A minibinder for a DUF4412 domain-containing protein

The target is a DUF4412 domain-containing protein from Enterobacteriaceae, or possibly one domain of it.

Target sequence: MRIDTLEEETGMKFSSAIMALAPVAGNAAKDHSIELKCEKIKVTVFDKKGAIFIDSIPSKDGPSKMDHVKVEQTEMMGFPVIKTRFVAYPEMGGTYGLYNLYTYDDGQPAVLTSEWLNADDQPMRPVKSYECSKPVEKMQTMPDIQSIGEMRGQ

Starting design: MVTWKSLGKMTLAELRALYERRKRDYEAAYAAFDAGRGPLTRHEMAADDEFFKRLEAYFRRREAEEA

Here is the predicted structure of the unmutated complex.
Amino acid sequence: MRIDTLEEETGMKFSSAIMALAPVAGNAAKDHSIELKCEKIKVTVFDKKGAIFIDSIPSKDGPSKMDHVKVEQTEMMGFPVIKTRFVAYPEMGGTYGLYNLYTYDDGQPAVLTSEWLNADDQPMRPVKSYECSKPVEKMQTMPDIQSIGEMRGQ
Amino acid sequence: MVTWKSLGKMTLAELRALYERRKRDYEAAYAAFDAGRGPLTRHEMAADDEFFKRLEAYFRRREAEEA
Repeated sequence: MRIDTLEEETGMKFSSAIMALAPVAGNAAKDHSIELKCEKIKVTVFDKKGAIFIDSIPSKDGPSKMDHVKVEQTEMMGFPVIKTRFVAYPEMGGTYGLYNLYTYDDGQPAVLTSEWLNADDQPMRPVKSYECSKPVEKMQTMPDIQSIGEMRGQ
Repeated sequence: MVTWKSLGKMTLAELRALYERRKRDYEAAYAAFDAGRGPLTRHEMAADDEFFKRLEAYFRRREAEEA
């Protein structure tokens, strides 16, 4: 029934062993990423994939994939910046978080700004800013998860 | 074009001129934003505030070192 027979358990173990014995994990794709710590928020940008993940520090529930990522090269007060805009959807609809990450061309500490808005696009709270660490480049495997927007078809 | 790297290559006189110009621009942007008139979004104003604070701190450090 559940794991009542030796052949079924052996088959499951062989399947598990085959997956473990096919250590494609040793060949798992690594993606270029840029990692920042913005107070108690970890931001990971997979810049060549156009994906952004946010997690807490320390991690509690793992990373969440952000929605509507848009990257723009622009200026702030005459200094070149890369502005990365993205959206956080909560599990309950009706509100959303709007984030902007400002990174500099010379690797100086970044700035993250956030705002929460209601369904009529009105701010629910003042914009909050975070001073972030200098971006750190890493090659790492991108989490294979969907954003809430992707799950909802938004 | 000004970059964060280029600040280190400026003389104190050049840096002071940049800082004073940026301070005027910052104060004007803040006043317009506070009055509900200005091109900056809430996010841009918050980021601009952080940028200006960093520039001011850098200038004052250079000023103190060269006194």

All structures here are modelled, and every verdict on binding is a prediction drawn from them, not a measurement. The binder has 67 residues, and every residue named with a higher number belongs to the target; the rest are the binder's.

The starting design has three helices. Its opening loop and first helix lie against target F79 and P80, with W4 also reaching Y104 and Q108. From the second helix, R22 hydrogen-bonds to the backbone of M77. Along the third, R42 and E44 form salt bridges with E115 and K83 respectively, and H43 hydrogen-bonds to N100, T113 and E115. Further on, D48 meets M76 and M77, E50 rests on V111, F51 touches M77, F79 and Y104, and R54 bonds to the backbone of P109 and A110.

Step 1. With E50D on the binder, predicted affinity matches that of the starting design. Aspartate is one carbon shorter than glutamate, but it still touches V111 and still holds a negative charge near target E131. The local chemistry hardly changes, and the starting design stays.

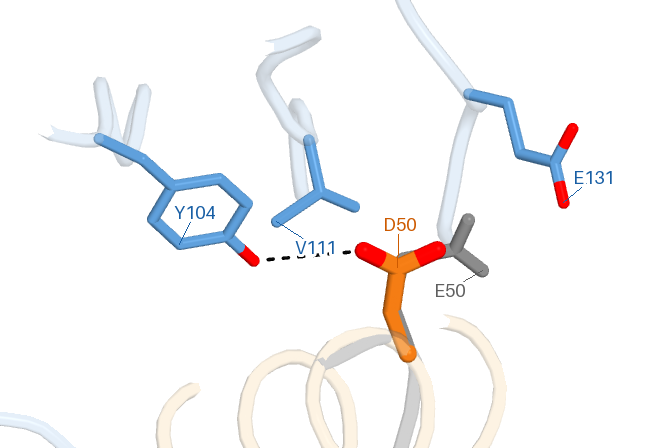
E50D near target Y104, V111 and E131, with the old binder laid onto the new pose, the old side chain gray, the new one orange and target residues blue. Only one of the repeated predictions is pictured each time, with dashes for its possible hydrogen bonds; a bond that most other predictions lack is treated as absent in the text.

Step 2. For V2L with E50Q, the predicted outcome is no change in affinity. Leucine keeps the contact with F79 and adds G78. Glutamine stays on V111, removes the like charge beside E131 and hydrogen-bonds to S129, while R54 gains a salt bridge to E131. K5, however, loses its backbone hydrogen bond to D106. Gains and losses may cancel, and neither replacement is kept.

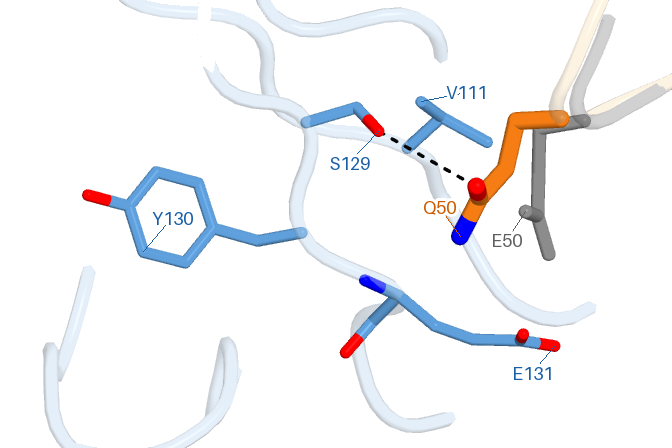
E50Q with target V111, S129, Y130 and E131.

Step 3. Following T3W, the complex shows impaired binding in the prediction. Threonine in the opening loop rests against P80. The tryptophan variant cannot be placed reliably, so its contacts offer no explanation. T3 stays.

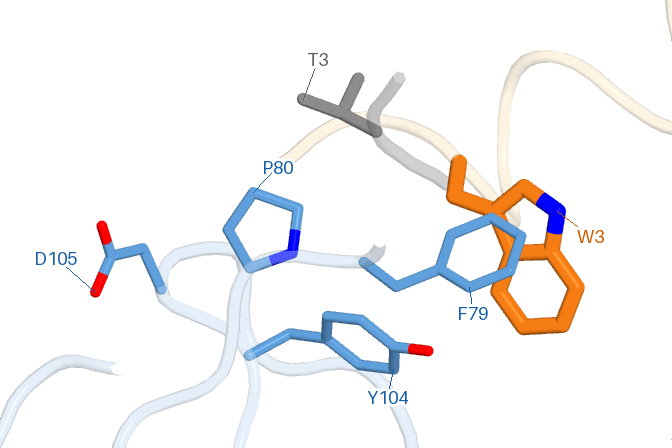
T3W with target F79, P80, Y104 and D105.

Step 4. The E50G variant looks, as modelled, like a worse binder than the best design so far. Its pose is uncertain, leaving only general chemistry as a guide. Glycine removes the charge near E131, but it also has no side chain to cover V111 and tends to destabilize a helix. It is set aside.

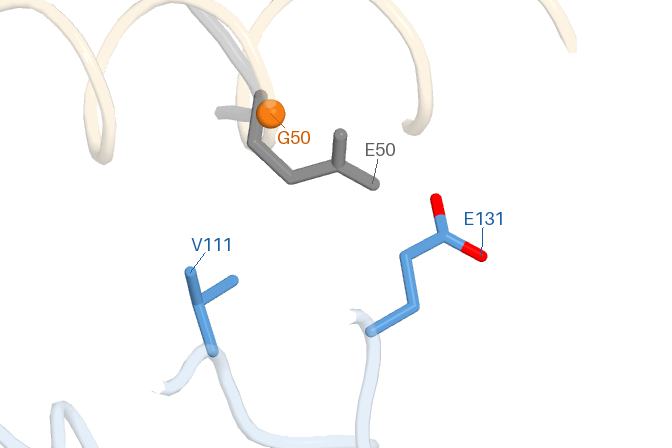
E50G with target V111 and E131.

Step 5. For D48A with E50F, predicted binding is greatly improved over the best design so far. Alanine keeps the contact with M77 and gives up M76. Phenylalanine lies against both V111 and E131, without the repulsion a glutamate would bring. Nearby, E44 gains contact with M76, and F51 with V81. Exchanging two acids for nonpolar groups plausibly suits this methionine- and valine-lined surface, though the share of each is unknown. Both are carried forward.

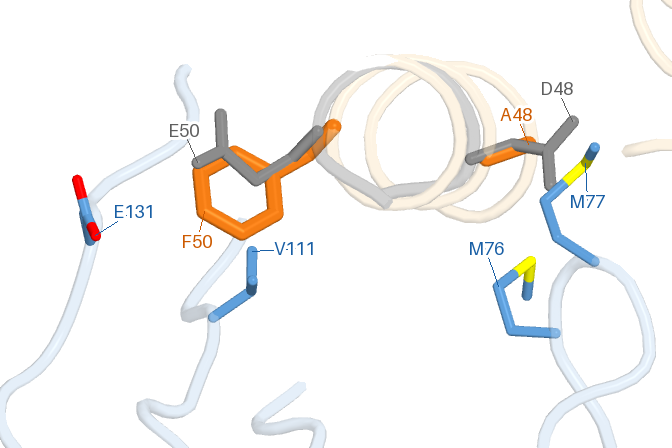
E50F and D48A with target M76, M77, V111 and E131.

Step 6. F51Y with F52K is likely to make little difference to predicted binding. In the best design so far, F51 touches M76, M77, V81, Y102, Y104 and V111; tyrosine retains these apart from V81 and Y102. Lysine at 52 leans on M77 as phenylalanine did, presumably through the hydrocarbon part of its side chain. Much of the packing survives, which may explain the tolerance. Neither replacement is kept.

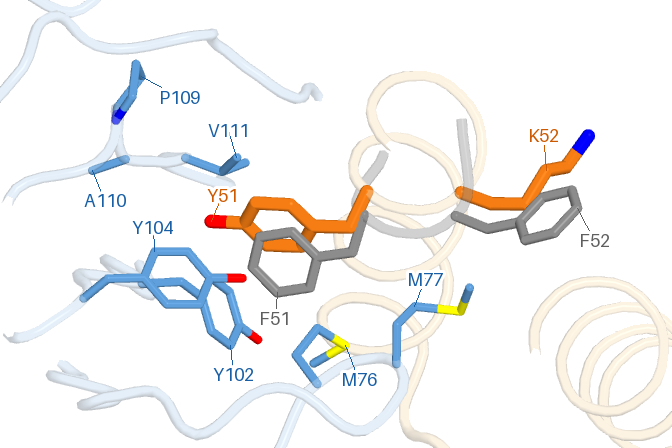
F51Y and F52K with target M76, M77, Y102, Y104 and V111.

Step 7. With Y30R and R54S on the binder, predicted affinity rises above that of the best design so far. Position 30, in the second helix, makes no lasting contact with the target in either form. Serine at 54 still touches P109 but lacks arginine's hydrogen bond to its backbone. W4 and F50 now reach P109, and F50 also meets A110, although the hydrogen bonds from W4 to Y104 and K5 to D106 are lost. A smaller residue at 54 may let the rings approach this target loop, but an indirect effect of R30 cannot be excluded. Both replacements are carried forward.

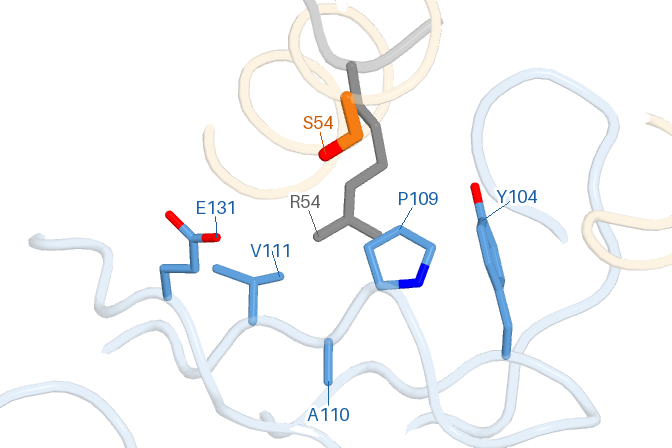
R54S with target Y104, P109, A110, V111 and E131.

Step 8. For W4V with F51E, the predicted outcome is a large loss of affinity. Tryptophan spans F79, Y104 and P109, whereas valine sits by P80 and D106. Glutamate at 51 meets F79, Y104 and Q108 but leaves most of the ring's partners, including M76, V81 and V111. V2 and L7 also come away from F79. Losing both rings and placing a charge in a nonpolar patch probably disrupts the packing, though the effects cannot be separated. The pair is dropped.

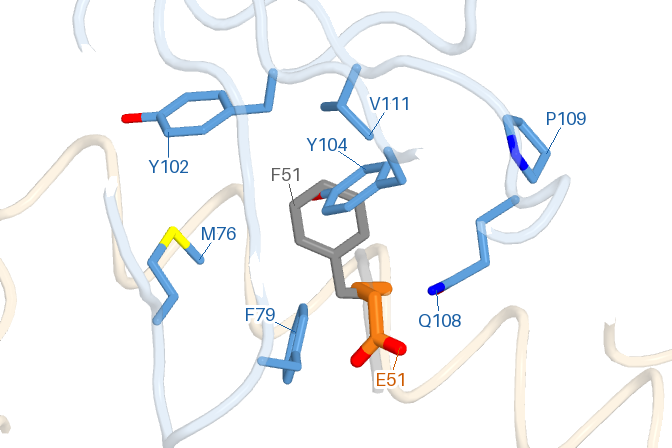
F51E with target M76, F79, Y102, Y104, Q108 and V111.

Step 9. Following A48Y, the complex shows weaker predicted binding. Tyrosine adds M76 to alanine's contact with M77, and W4 and K5 gain backbone hydrogen bonds to D106. Yet W4 leaves P109, R22 leaves G78 and Y26 leaves M77. A bulky ring beside the methionines may shift its neighbours out of place. A48 stays.

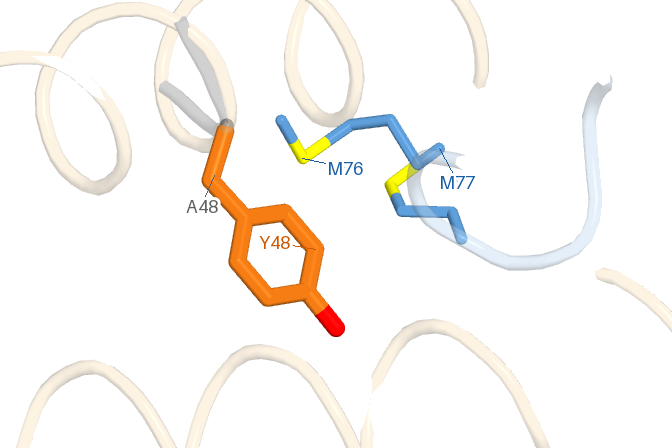
A48Y with target M76 and M77.

Step 10. The variant with R16K and H43E looks, as modelled, neither better nor worse than the best design so far. Neither residue at 16 engages the target consistently. Glutamate at 43 preserves histidine's hydrogen bonds to N100 and T113, exchanges the one to E115 for one to Y102, and forms a salt bridge with K83, while contact with L98 and S114 lapses. This polar patch seems to accept more than one bonding arrangement. The replacements are not kept.

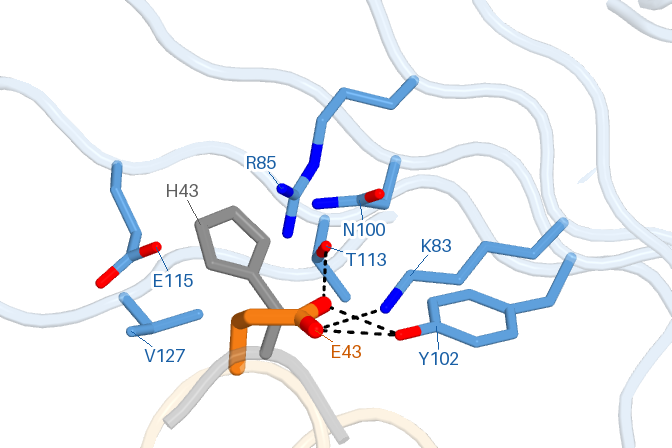
H43E with target K83, N100, Y102, T113 and E115.

Step 11. V2Y with W4I is likely a major setback for predicted binding. Tyrosine stays on F79 and adds a hydrogen bond between its backbone and that of G78. Isoleucine touches Y104 and Q108 but lacks tryptophan's reach to F79 and P109, and F50 also loses P109. As in step 8, removing the broad indole ring is a plausible cause, but a second replacement again clouds the reading. Both are dropped.

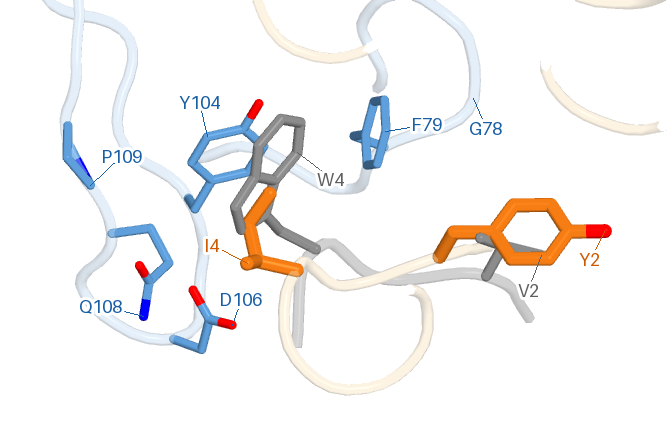
W4I and V2Y with target G78, F79, Y104, Q108 and P109.

Step 12. With S54V on the binder, predicted affinity is level with the best design so far. Valine rests on P109 just as serine does. The hydrogen bonds from W4 to Y104 and K5 to D106 return without evident benefit. The position appears to accept a compact side chain, polar or not, and S54 stays.

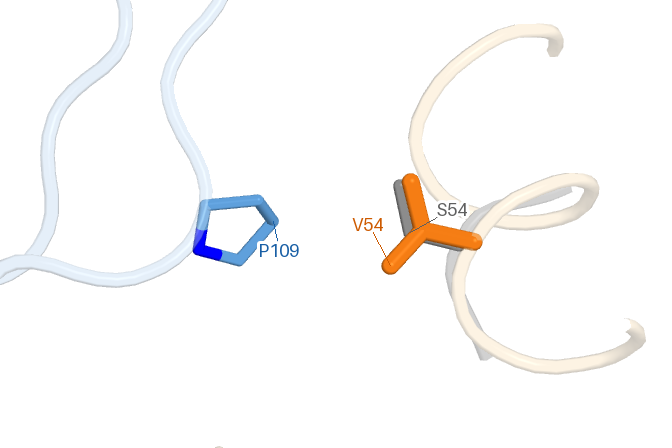
S54V with target P109.

Step 13. For W4T with R22Y, the predicted outcome is a loss of affinity. Threonine holds none of tryptophan's contacts, and V2 and L7 slip off F79. Tyrosine at 22 gives up arginine's hydrogen bond to the M77 backbone and lies against M77 and F79, while L18 also reaches F79. The new packing from the second helix may not make up for what the N-terminal end loses. Neither replacement is kept.

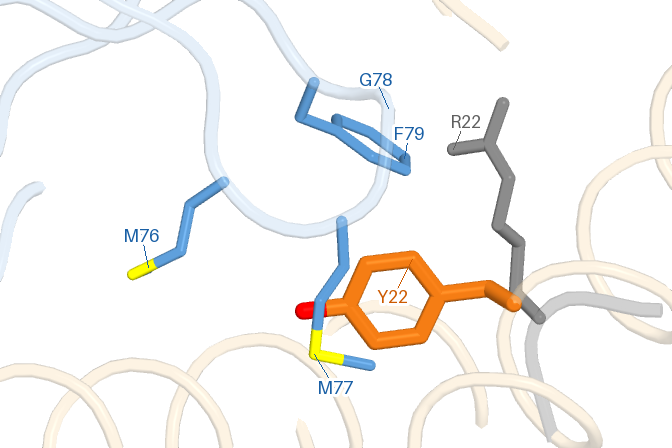
R22Y with target M76, M77, G78 and F79.

Step 14. Following W4L and Y26M, the complex shows severely impaired binding in the prediction. Methionine at 26 touches M77, as tyrosine did. Leucine at 4 keeps F79 and Y104 but meets Q108 in place of P109, and F50 and F51 lose P109 too. This suggests that hydrophobicity alone cannot stand in for tryptophan's size and flat shape, although Y26M may contribute. The pair is dropped.

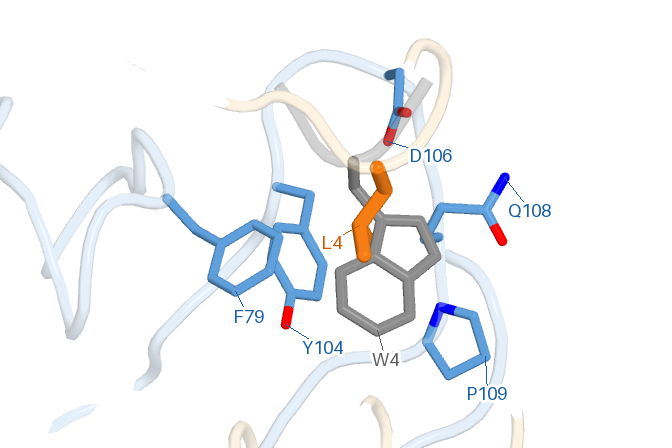
W4L with target F79, Y104, D106, Q108 and P109.

Step 15. The variant with M1V and E44V looks, as modelled, like a far worse binder than the best design so far. Valine at 1 loses methionine's contact with P80. Valine at 44 still touches M76 but cannot form the salt bridge with K83. Leaving that lysine without its partner is a plausible cost, though the loss at the N terminus may matter too. M1 and E44 stay.

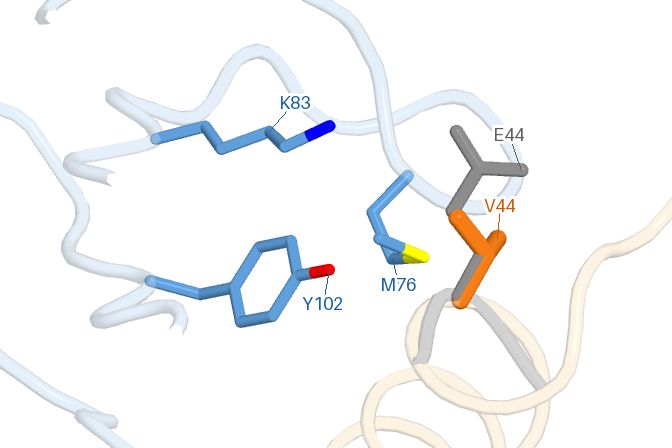
E44V with target M76, K83 and Y102.

Step 16. For R42K, predicted binding is weakened relative to the best design so far. Lysine preserves the salt bridge with E115, but trades arginine's packing against E115 and P123 for contact with V127. Charge alone therefore seems insufficient, and the broad guanidinium group may fit this surface better than an amine. R42 stays.

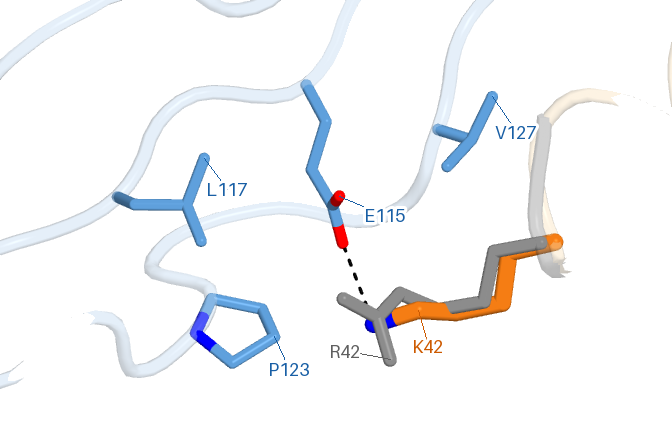
R42K with target E115, L117, P123 and V127.

Step 17. R22V is likely a large improvement in predicted binding. Valine keeps the contact with M77 while giving up G78 and the hydrogen bond to the M77 backbone. Elsewhere, T3 gains a hydrogen bond to D105, and W4 and K5 gain backbone hydrogen bonds to the same residue, though E44, A48 and F51 each shed some packing. A compact nonpolar group beside M77 may let the binder settle with its N-terminal end against D105, an arrangement not seen with the larger tyrosine and W4T in step 13. The replacement is made alone, so the gain is its own, and it is carried forward.

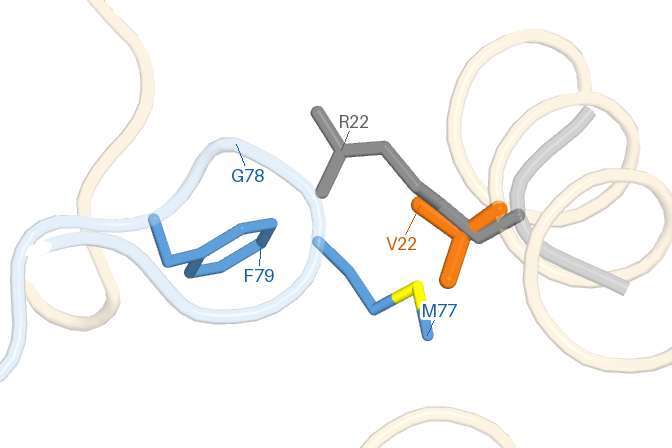
R22V with target M77, G78 and F79.

Step 18. K5H with E44Y is likely a setback for predicted binding. Histidine keeps the backbone hydrogen bond to D105 but loses lysine's packing against D105 and D106. Tyrosine at 44 touches M76 and forfeits the salt bridge with K83. That echoes step 15, although removing a positive charge beside two target aspartates could also count. Neither replacement is kept.

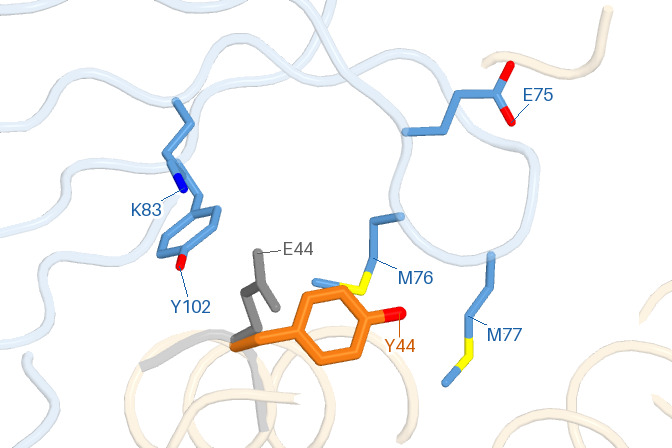
E44Y with target E75, M76, M77, K83 and Y102.

The best design overall comes from step 17. It carries R22V, Y30R, D48A, E50F and R54S, has a confidently modelled interface, and is predicted to bind far better than the starting design.

Final design: MVTWKSLGKMTLAELRALYERVKRDYEAARAAFDAGRGPLTRHEMAAADFFFKSLEAYFRRREAEEA

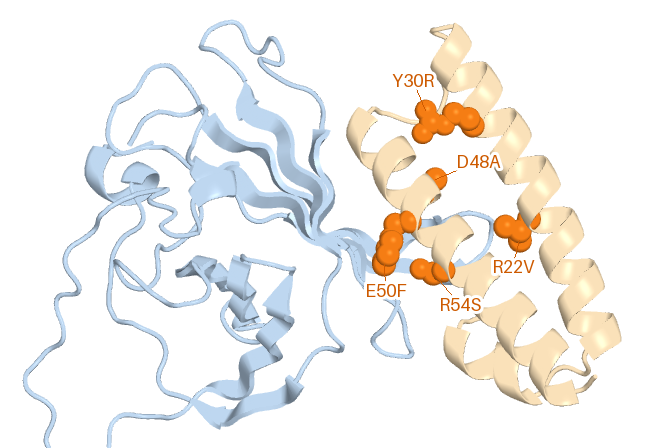
The whole final complex, with the target pale blue, the binder pale orange and the side chains that differ from the start as orange spheres.

Against this target, the predictions favor aromatic packing bordered by polar contacts. Binder W4 spans F79, Y104 and P109; F50 covers P109, A110 and V111; and F51 lies against M76, M77, F79 and Y104, with tyrosine apparently tolerated at 51. Compact residues are favored around these rings: valine at 22, alanine at 48, and serine or valine at 54. At the borders, the favored design has arginine at 42 for E115, a hydrogen-bonding side chain at 43 for N100 and T113, glutamate at 44 for K83, and residues 3 to 5 placed to bond with D105.

The predictions argue against tryptophan at 3, lysine at 42, tyrosine at 48 and glycine at 50. On the less direct evidence of paired replacements, they also disfavor shrinking W4, removing the acid at 44, placing an acid at 51, and keeping the two acids at 48 and 50.